An arginine on a helix of FliT, a flagellar protein from Nitrincola, is the hub of this binding site. Side chains from each helix of a 68-residue minibinder converge on it, and a hydrophobic patch lies alongside. Nothing here has been tested at the bench: the structures and all effects on binding are a model's predictions.

Target sequence: MKNLMQLTHELGQLTSAAVKCCEDEDWQSLELYQEQRAVVLQALKEQLEQAPLVERDTAEAFREVIEATRLADQRIEAEVRAKRQQLMEEHSELQKTDKARRAYTRFD

Starting binder sequence: SARERFERARAAYRSAEDEEDANAAFIAMLDILLELDPDEQEEAVGEILEDYLDDRDRDRDRDRDRDR

The two are predicted to dock like this:
Amino acid sequence: MKNLMQLTHELGQLTSAAVKCCEDEDWQSLELYQEQRAVVLQALKEQLEQAPLVERDTAEAFREVIEATRLADQRIEAEVRAKRQQLMEEHSELQKTDKARRAYTRFD
Amino acid sequence: SARERFERARAAYRSAEDEEDANAAFIAMLDILLELDPDEQEEAVGEILEDYLDDRDRDRDRDRDRDR
């Protein structure tokens, strides 16, 4: 049976794993961890709706984990955006090279 | 009061136009959380989570609109 403290710790663990996936460029595993984080976040929301009292120790853990999670989200978003831009630039360069190659071959 | 300071930080977060201001306001909400009385902490935790989740949903909707 999971409580708010356990869910908060799970979110922190999954967040660390997601950051690691970005560092390793393991985008498939990143997607899996993002799905698990969404499940834990929804469970946190449901527990808060059912549990009227948040203990001081839980509030302290929540503050630390949510701050880390928000910072990690920004880092992950920036890295995914940078990777998308890199792939778009590589695709454009391949199209230019292919056009130049075809033009050159046509005159040989 | 601490609750009034929390409410001002949340308003600043919700109205922030750039990431630096939003981050500062969000961190302020988290810092003030620890100063609140227990019943106020319960409500504030829910509000922080709601704002965080709304922010994530807004980012996903924006990406979908762009790819439309």

That arginine is target R70, which hydrogen-bonds with binder Y13 and N23, forms a salt bridge with D55, and rests against F26 and Y52. Each round mutates the binder's parent sequence, meaning the best design so far, and is judged against it.

Q: What does L34→Y, in helix 2, do to the complex?

A: It is predicted to be strongly deleterious and is dropped. Binder L34 lies against target E60 and R63 and makes a backbone hydrogen bond to target R56. The mutant cannot be placed reliably, so its contacts are unknown, but the larger, rigid ring may fit poorly where leucine sits.

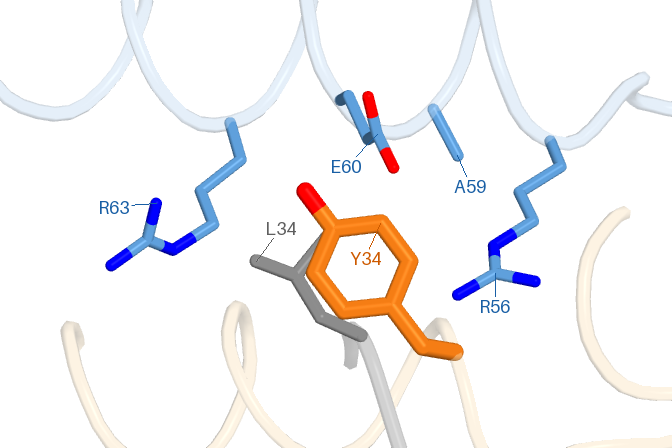
L34→Y beside target R56, A59, E60 and R63, with the old side chain gray, the new one orange and target residues blue. These views use one predicted model apiece and draw its polar contacts as dashes; the text counts only contacts that most of the models share.

Q: How does L30→F + D31→E + L33→M + R56→F fare?

A: The set is predicted to destabilize the complex, so the parent sequence stands. In binder helix 2, L30 contacts target R63 and E67, D31 pairs with target R63, and L33 grazes the surface. In helix 3, binder R56 sits near the like charge of target R37. Any relief of that repulsion seems outweighed, but without a dependable structure no single mutation can be blamed.

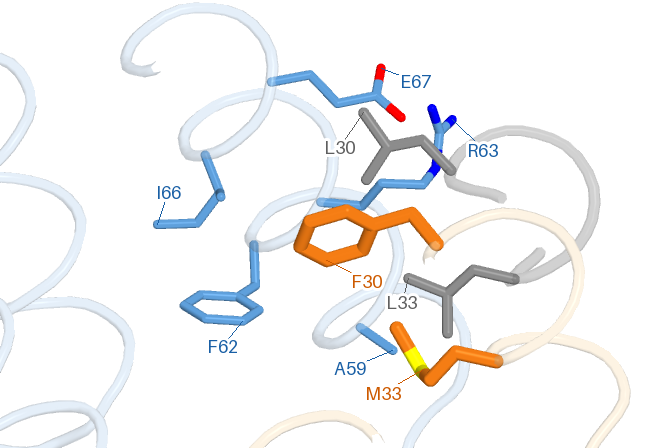
L30→F and L33→M with target A59, F62, R63, I66 and E67.

Q: What follows from D31→E + I48→A?

A: The pair is predicted to be highly deleterious and is discarded. No trustworthy binding mode emerges. Glutamate keeps the charge that pairs with target R63 but lengthens its reach, while alanine removes most of the helix 3 side chain touching target F62. Either could contribute.

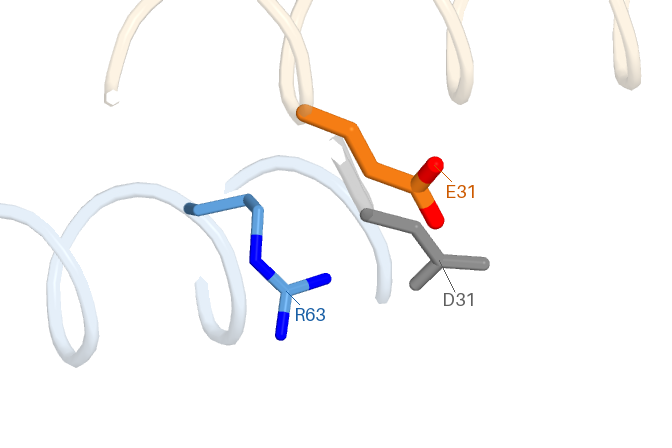
D31→E next to target R63.

Q: What is the effect of L49→K in helix 3?

A: This mutation is predicted to destabilize the complex severely, and leucine stays. Binder L49 nestles against target L44, K45 and L48. The lysine's placement is uncertain, but it would probably bring a positive charge among those leucines and close to another lysine.

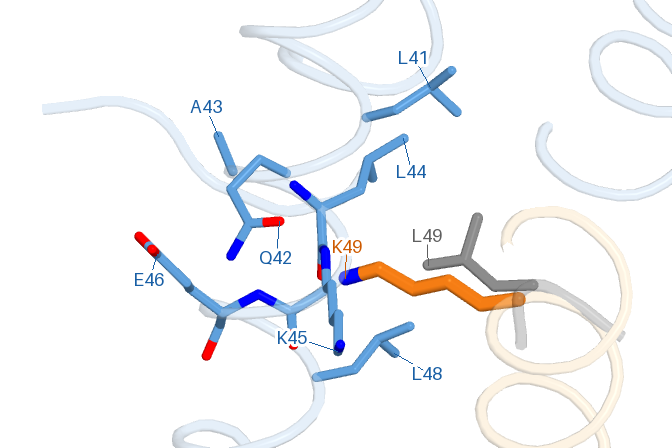
L49→K overlaid on the parent's pose, near target L41, L44, K45 and L48.

Q: How does Y13→Q, in helix 1, compare with the parent sequence?

A: It is predicted to be about neutral and is not adopted. Glutamine hydrogen-bonds to target R70 as tyrosine does, which suggests that a polar group can do this job without an aromatic ring.

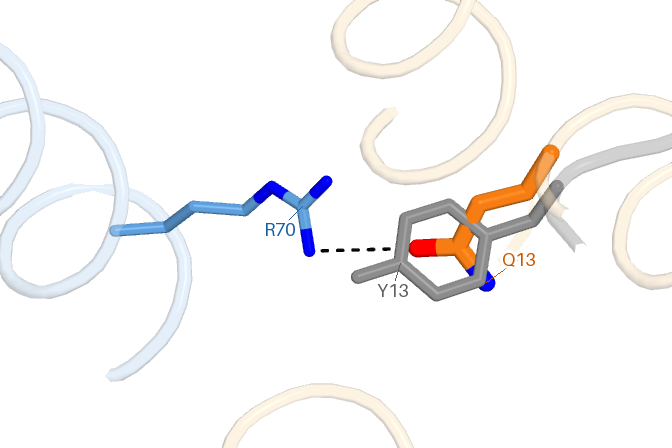
Y13→Q beside target R70.

Q: What happens with A22→W + F26→Y in helix 2?

A: Together they are predicted to be deleterious, and neither is kept. Binder A22 only brushes target R70, while F26 lies on target I66 and R70. The variant has no well-defined pose. Tryptophan might crowd the arginine, or the new hydroxyl might be buried without a partner.

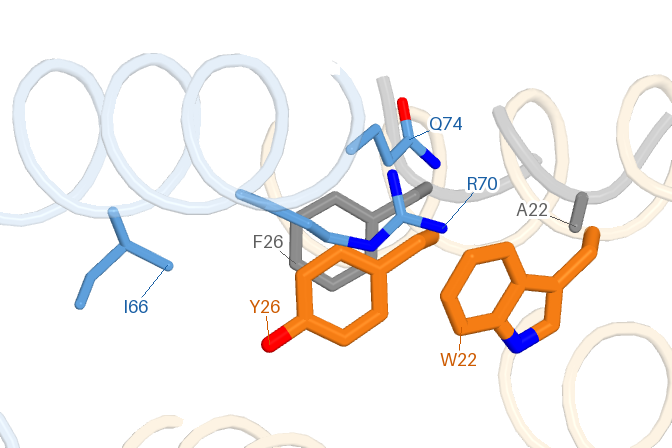
F26→Y and A22→W with target I66, R70 and Q74.

Q: What does E42→I, in helix 3, do?

A: Isoleucine is predicted to destabilize the complex, leaving the parent sequence in place. Binder E42 leans on P52 and V54 in a target loop. The new contacts are unresolved, though a branched, nonpolar side chain may suit this loop less than a flexible one with a polar tip.

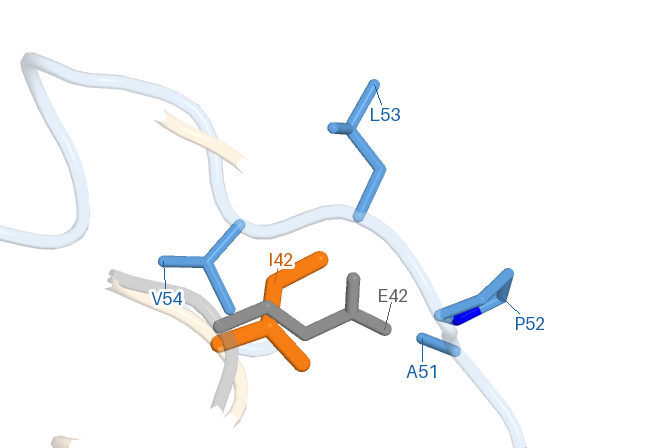
E42→I superposed on the parent's pose, by target A51, P52, L53 and V54.

Q: How does E42→L + L49→A turn out?

A: A large destabilization is predicted, and the pair is set aside. The model finds no convincing arrangement. Alanine would give up much of binder L49's contact with target L44, K45 and L48, but that cost cannot be separated from the effect of leucine at the loop.

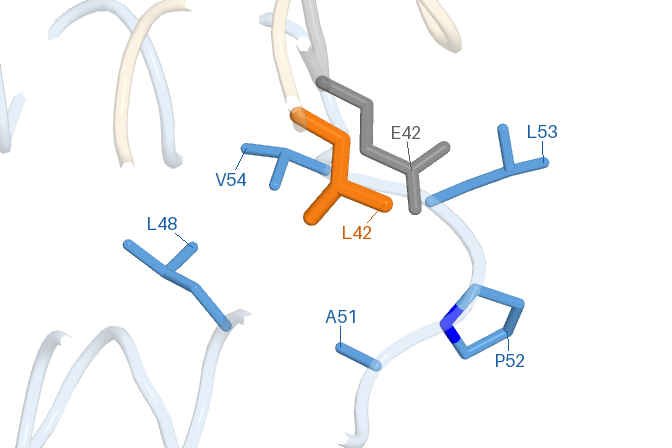
E42→L near target L48 and the loop from A51 to V54.

Q: What comes of F26→M + E35→Y + E42→I + Y52→F?

A: The combination is predicted to be strongly deleterious and is not carried forward. It removes the F26 ring from target I66 and R70, replaces a glutamate that skims target R56, and deletes the Y52 hydroxyl that bonds to target D73. It also repeats E42→I, already unfavorable alone. With no reliable structure, each mutation's share is unknown.

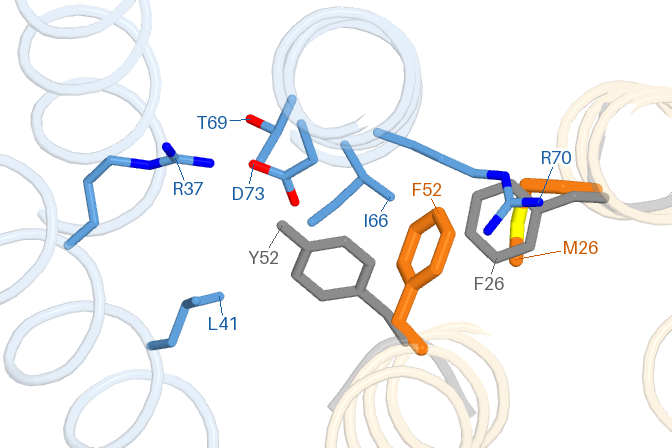
Y52→F and F26→M overlaid on the parent's pose, with target L41, I66, T69, R70 and D73.

Q: What about V45→I + Y52→F + L53→Q + D59→R, all in helix 3?

A: These are predicted to be beneficial, and the variant becomes the parent sequence. Binder I45 keeps valine's contacts with target L48 and F62 and also reaches V54. Binder F52 loses the hydrogen bond to target D73 but stays on L41, T69 and R70 and adds I66. Binder Q53 gives up leucine's packing against target L41 and K45.

Where binder D59 faced the like charge of target E77, R59 forms a salt bridge, although it also approaches target R70. The unchanged binder R56 gains a salt bridge to target D73. Fuller hydrophobic contact and better charge pairing plausibly outweigh the losses, but no mutation is tested alone.

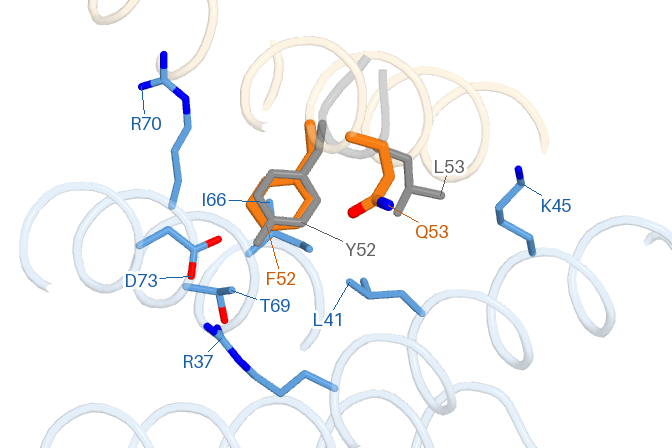
Y52→F and L53→Q among target L41, K45, I66, T69, R70 and D73.

Q: What is the result of P38→A + E42→K, early in helix 3?

A: The pair is predicted to stabilize the complex, and both join the parent sequence. Binder position 38 only grazes the target loop before and after. E42 rested on target A51, P52 and V54, whereas K42 lies along target L48 and V54 and hydrogen-bonds to the backbone of A51. Binder L33 and L49 also gain contact with target F62. Lysine can donate a hydrogen bond to a carbonyl, as glutamate cannot, though removing the proline may matter too.

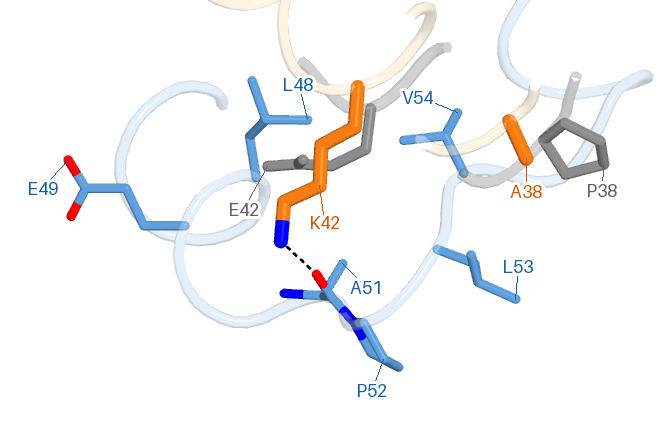
E42→K and P38→A with target L48, A51, P52, L53 and V54.

Q: How does the complex respond to A22→P?

A: Proline is predicted to be deleterious, so alanine remains. Both barely reach target R70, but the mutant loses the hydrogen bond from binder E19 to target Q74 and the contact of binder L33 with target F62. Proline lacks a backbone amide hydrogen and may distort helix 2.

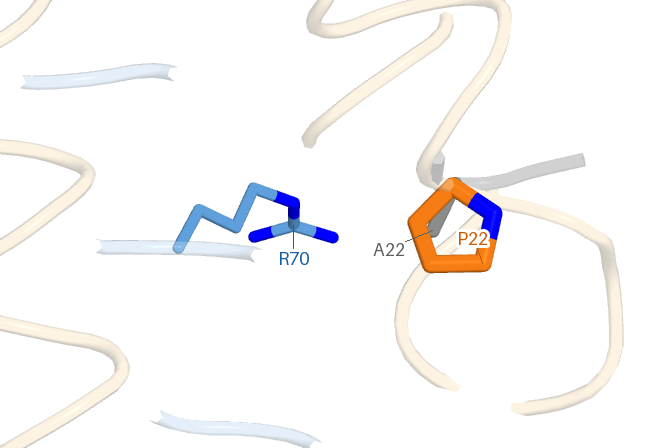
A22→P near target R70.

Q: Where does I48→V + L49→A leave the design?

A: It is predicted to destabilize the complex greatly, and the parent sequence is retained. Binder I48 touches target F62, and L49 now touches target L44, K45 and F62. The variant's pose is uncertain, but shortening both side chains probably leaves a hydrophobic gap.

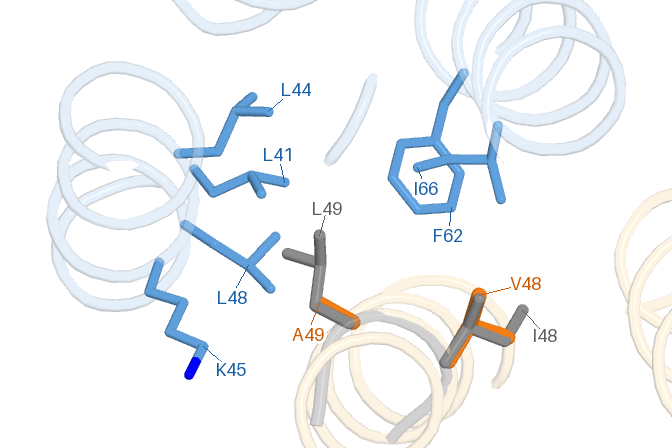
L49→A and I48→V laid onto the parent's pose, with target L44, K45, L48 and F62.

Q: What does E50→D, in helix 3, change?

A: The predicted effect is essentially neutral, and E50 stays. Glutamate has no consistent target contact, while aspartate forms a salt bridge with target K45. The pairing may be too exposed to water to add much.

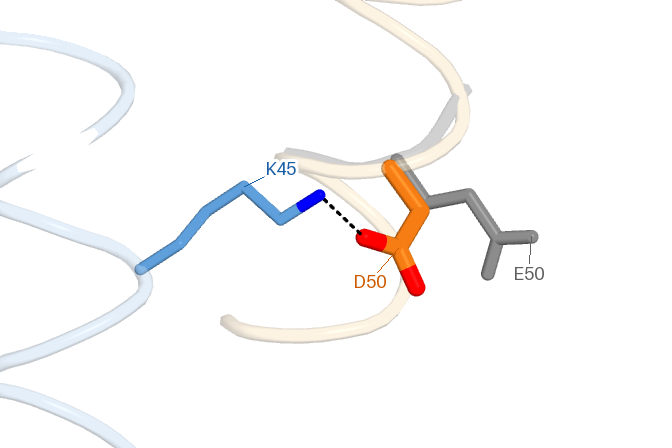
E50→D beside target K45.

Q: What is the outcome of I32→A in helix 2?

A: Alanine is predicted to be beneficial and enters the parent sequence. Neither residue makes a lasting contact with the target. Elsewhere, binder F52 picks up target I66 again, a contact that varies between models, and binder L33 leaves target F62. These shifts do not clearly explain the gain.

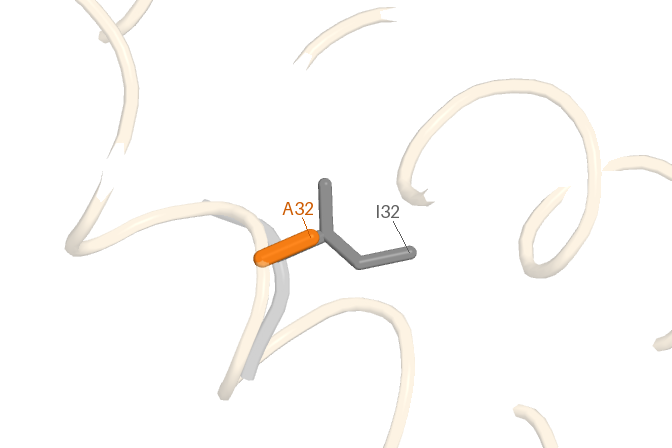
I32→A, with no target residue near enough to draw.

Q: How does A22→Y + K42→H + D55→W + R56→I perform?

A: The set is predicted to be severely deleterious and is rejected. It replaces the lysine bonded to target A51, removes the charges that pair with target R70 and D73, and adds bulk near R70. Losing those polar links is a plausible cause, but the variant has no reliable pose to confirm it.

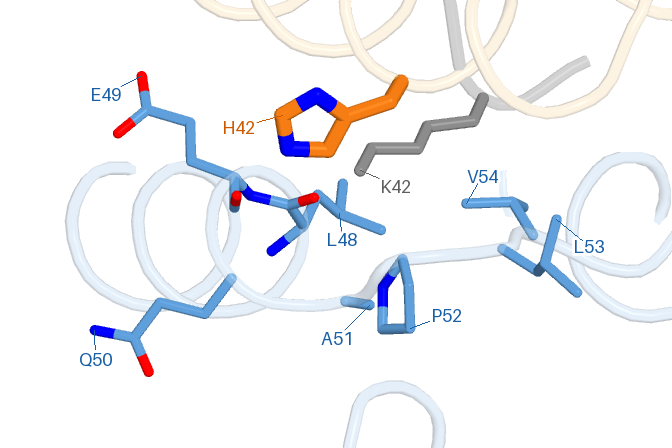
K42→H by target L48, A51, P52 and V54.

The best design overall carries I32→A + P38→A + E42→K + V45→I + Y52→F + L53→Q + D59→R. It is predicted to form a far more stable complex than the starting binder, and its interface is modelled with confidence.

Final binder sequence: SARERFERARAAYRSAEDEEDANAAFIAMLDALLELDADEQKEAIGEILEDFQDDRDRRRDRDRDRDR

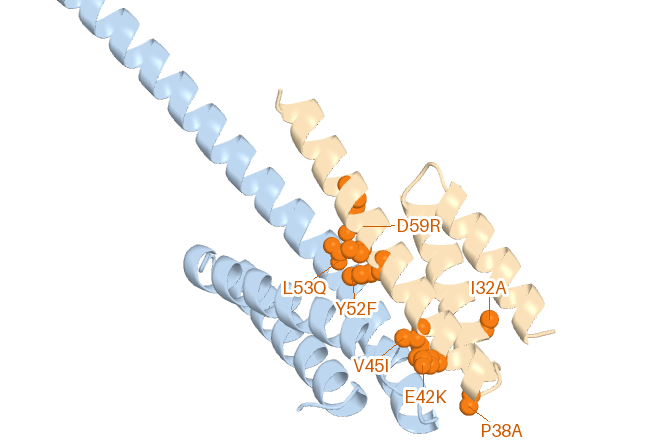
The whole final complex, with the target pale blue, the binder pale orange and side chains that differ from the start as orange spheres.

The predictions favor a hydrophobic face on binder helix 3, where I45, I48 and L49 gather around target F62, and F52 covers target L41, I66, T69 and R70. In binder helix 2, F26, L30 and L34 continue the packing, and D31 pairs with target R63. The leucines at 34 and 49 have the clearest support from single mutations.

Around that core, the predictions favor polar partners. Target R70 takes binder N23, D55 and either tyrosine or glutamine at 13, while target Q74 takes binder E19 and N23. Binder K42 reaches the loop backbone, and binder arginines at 56 and 59 meet target D73 and E77. Binder D63 and D67 pair with target R81 and R84, though neither position is probed.

They disfavor tyrosine at binder position 34, lysine at 49, isoleucine at 42 and proline at 22. On the weaker evidence of combined mutations, they also argue against shrinking 48 or 49, replacing F26, lengthening D31, placing a large ring at 22, or stripping the charges from 55 and 56.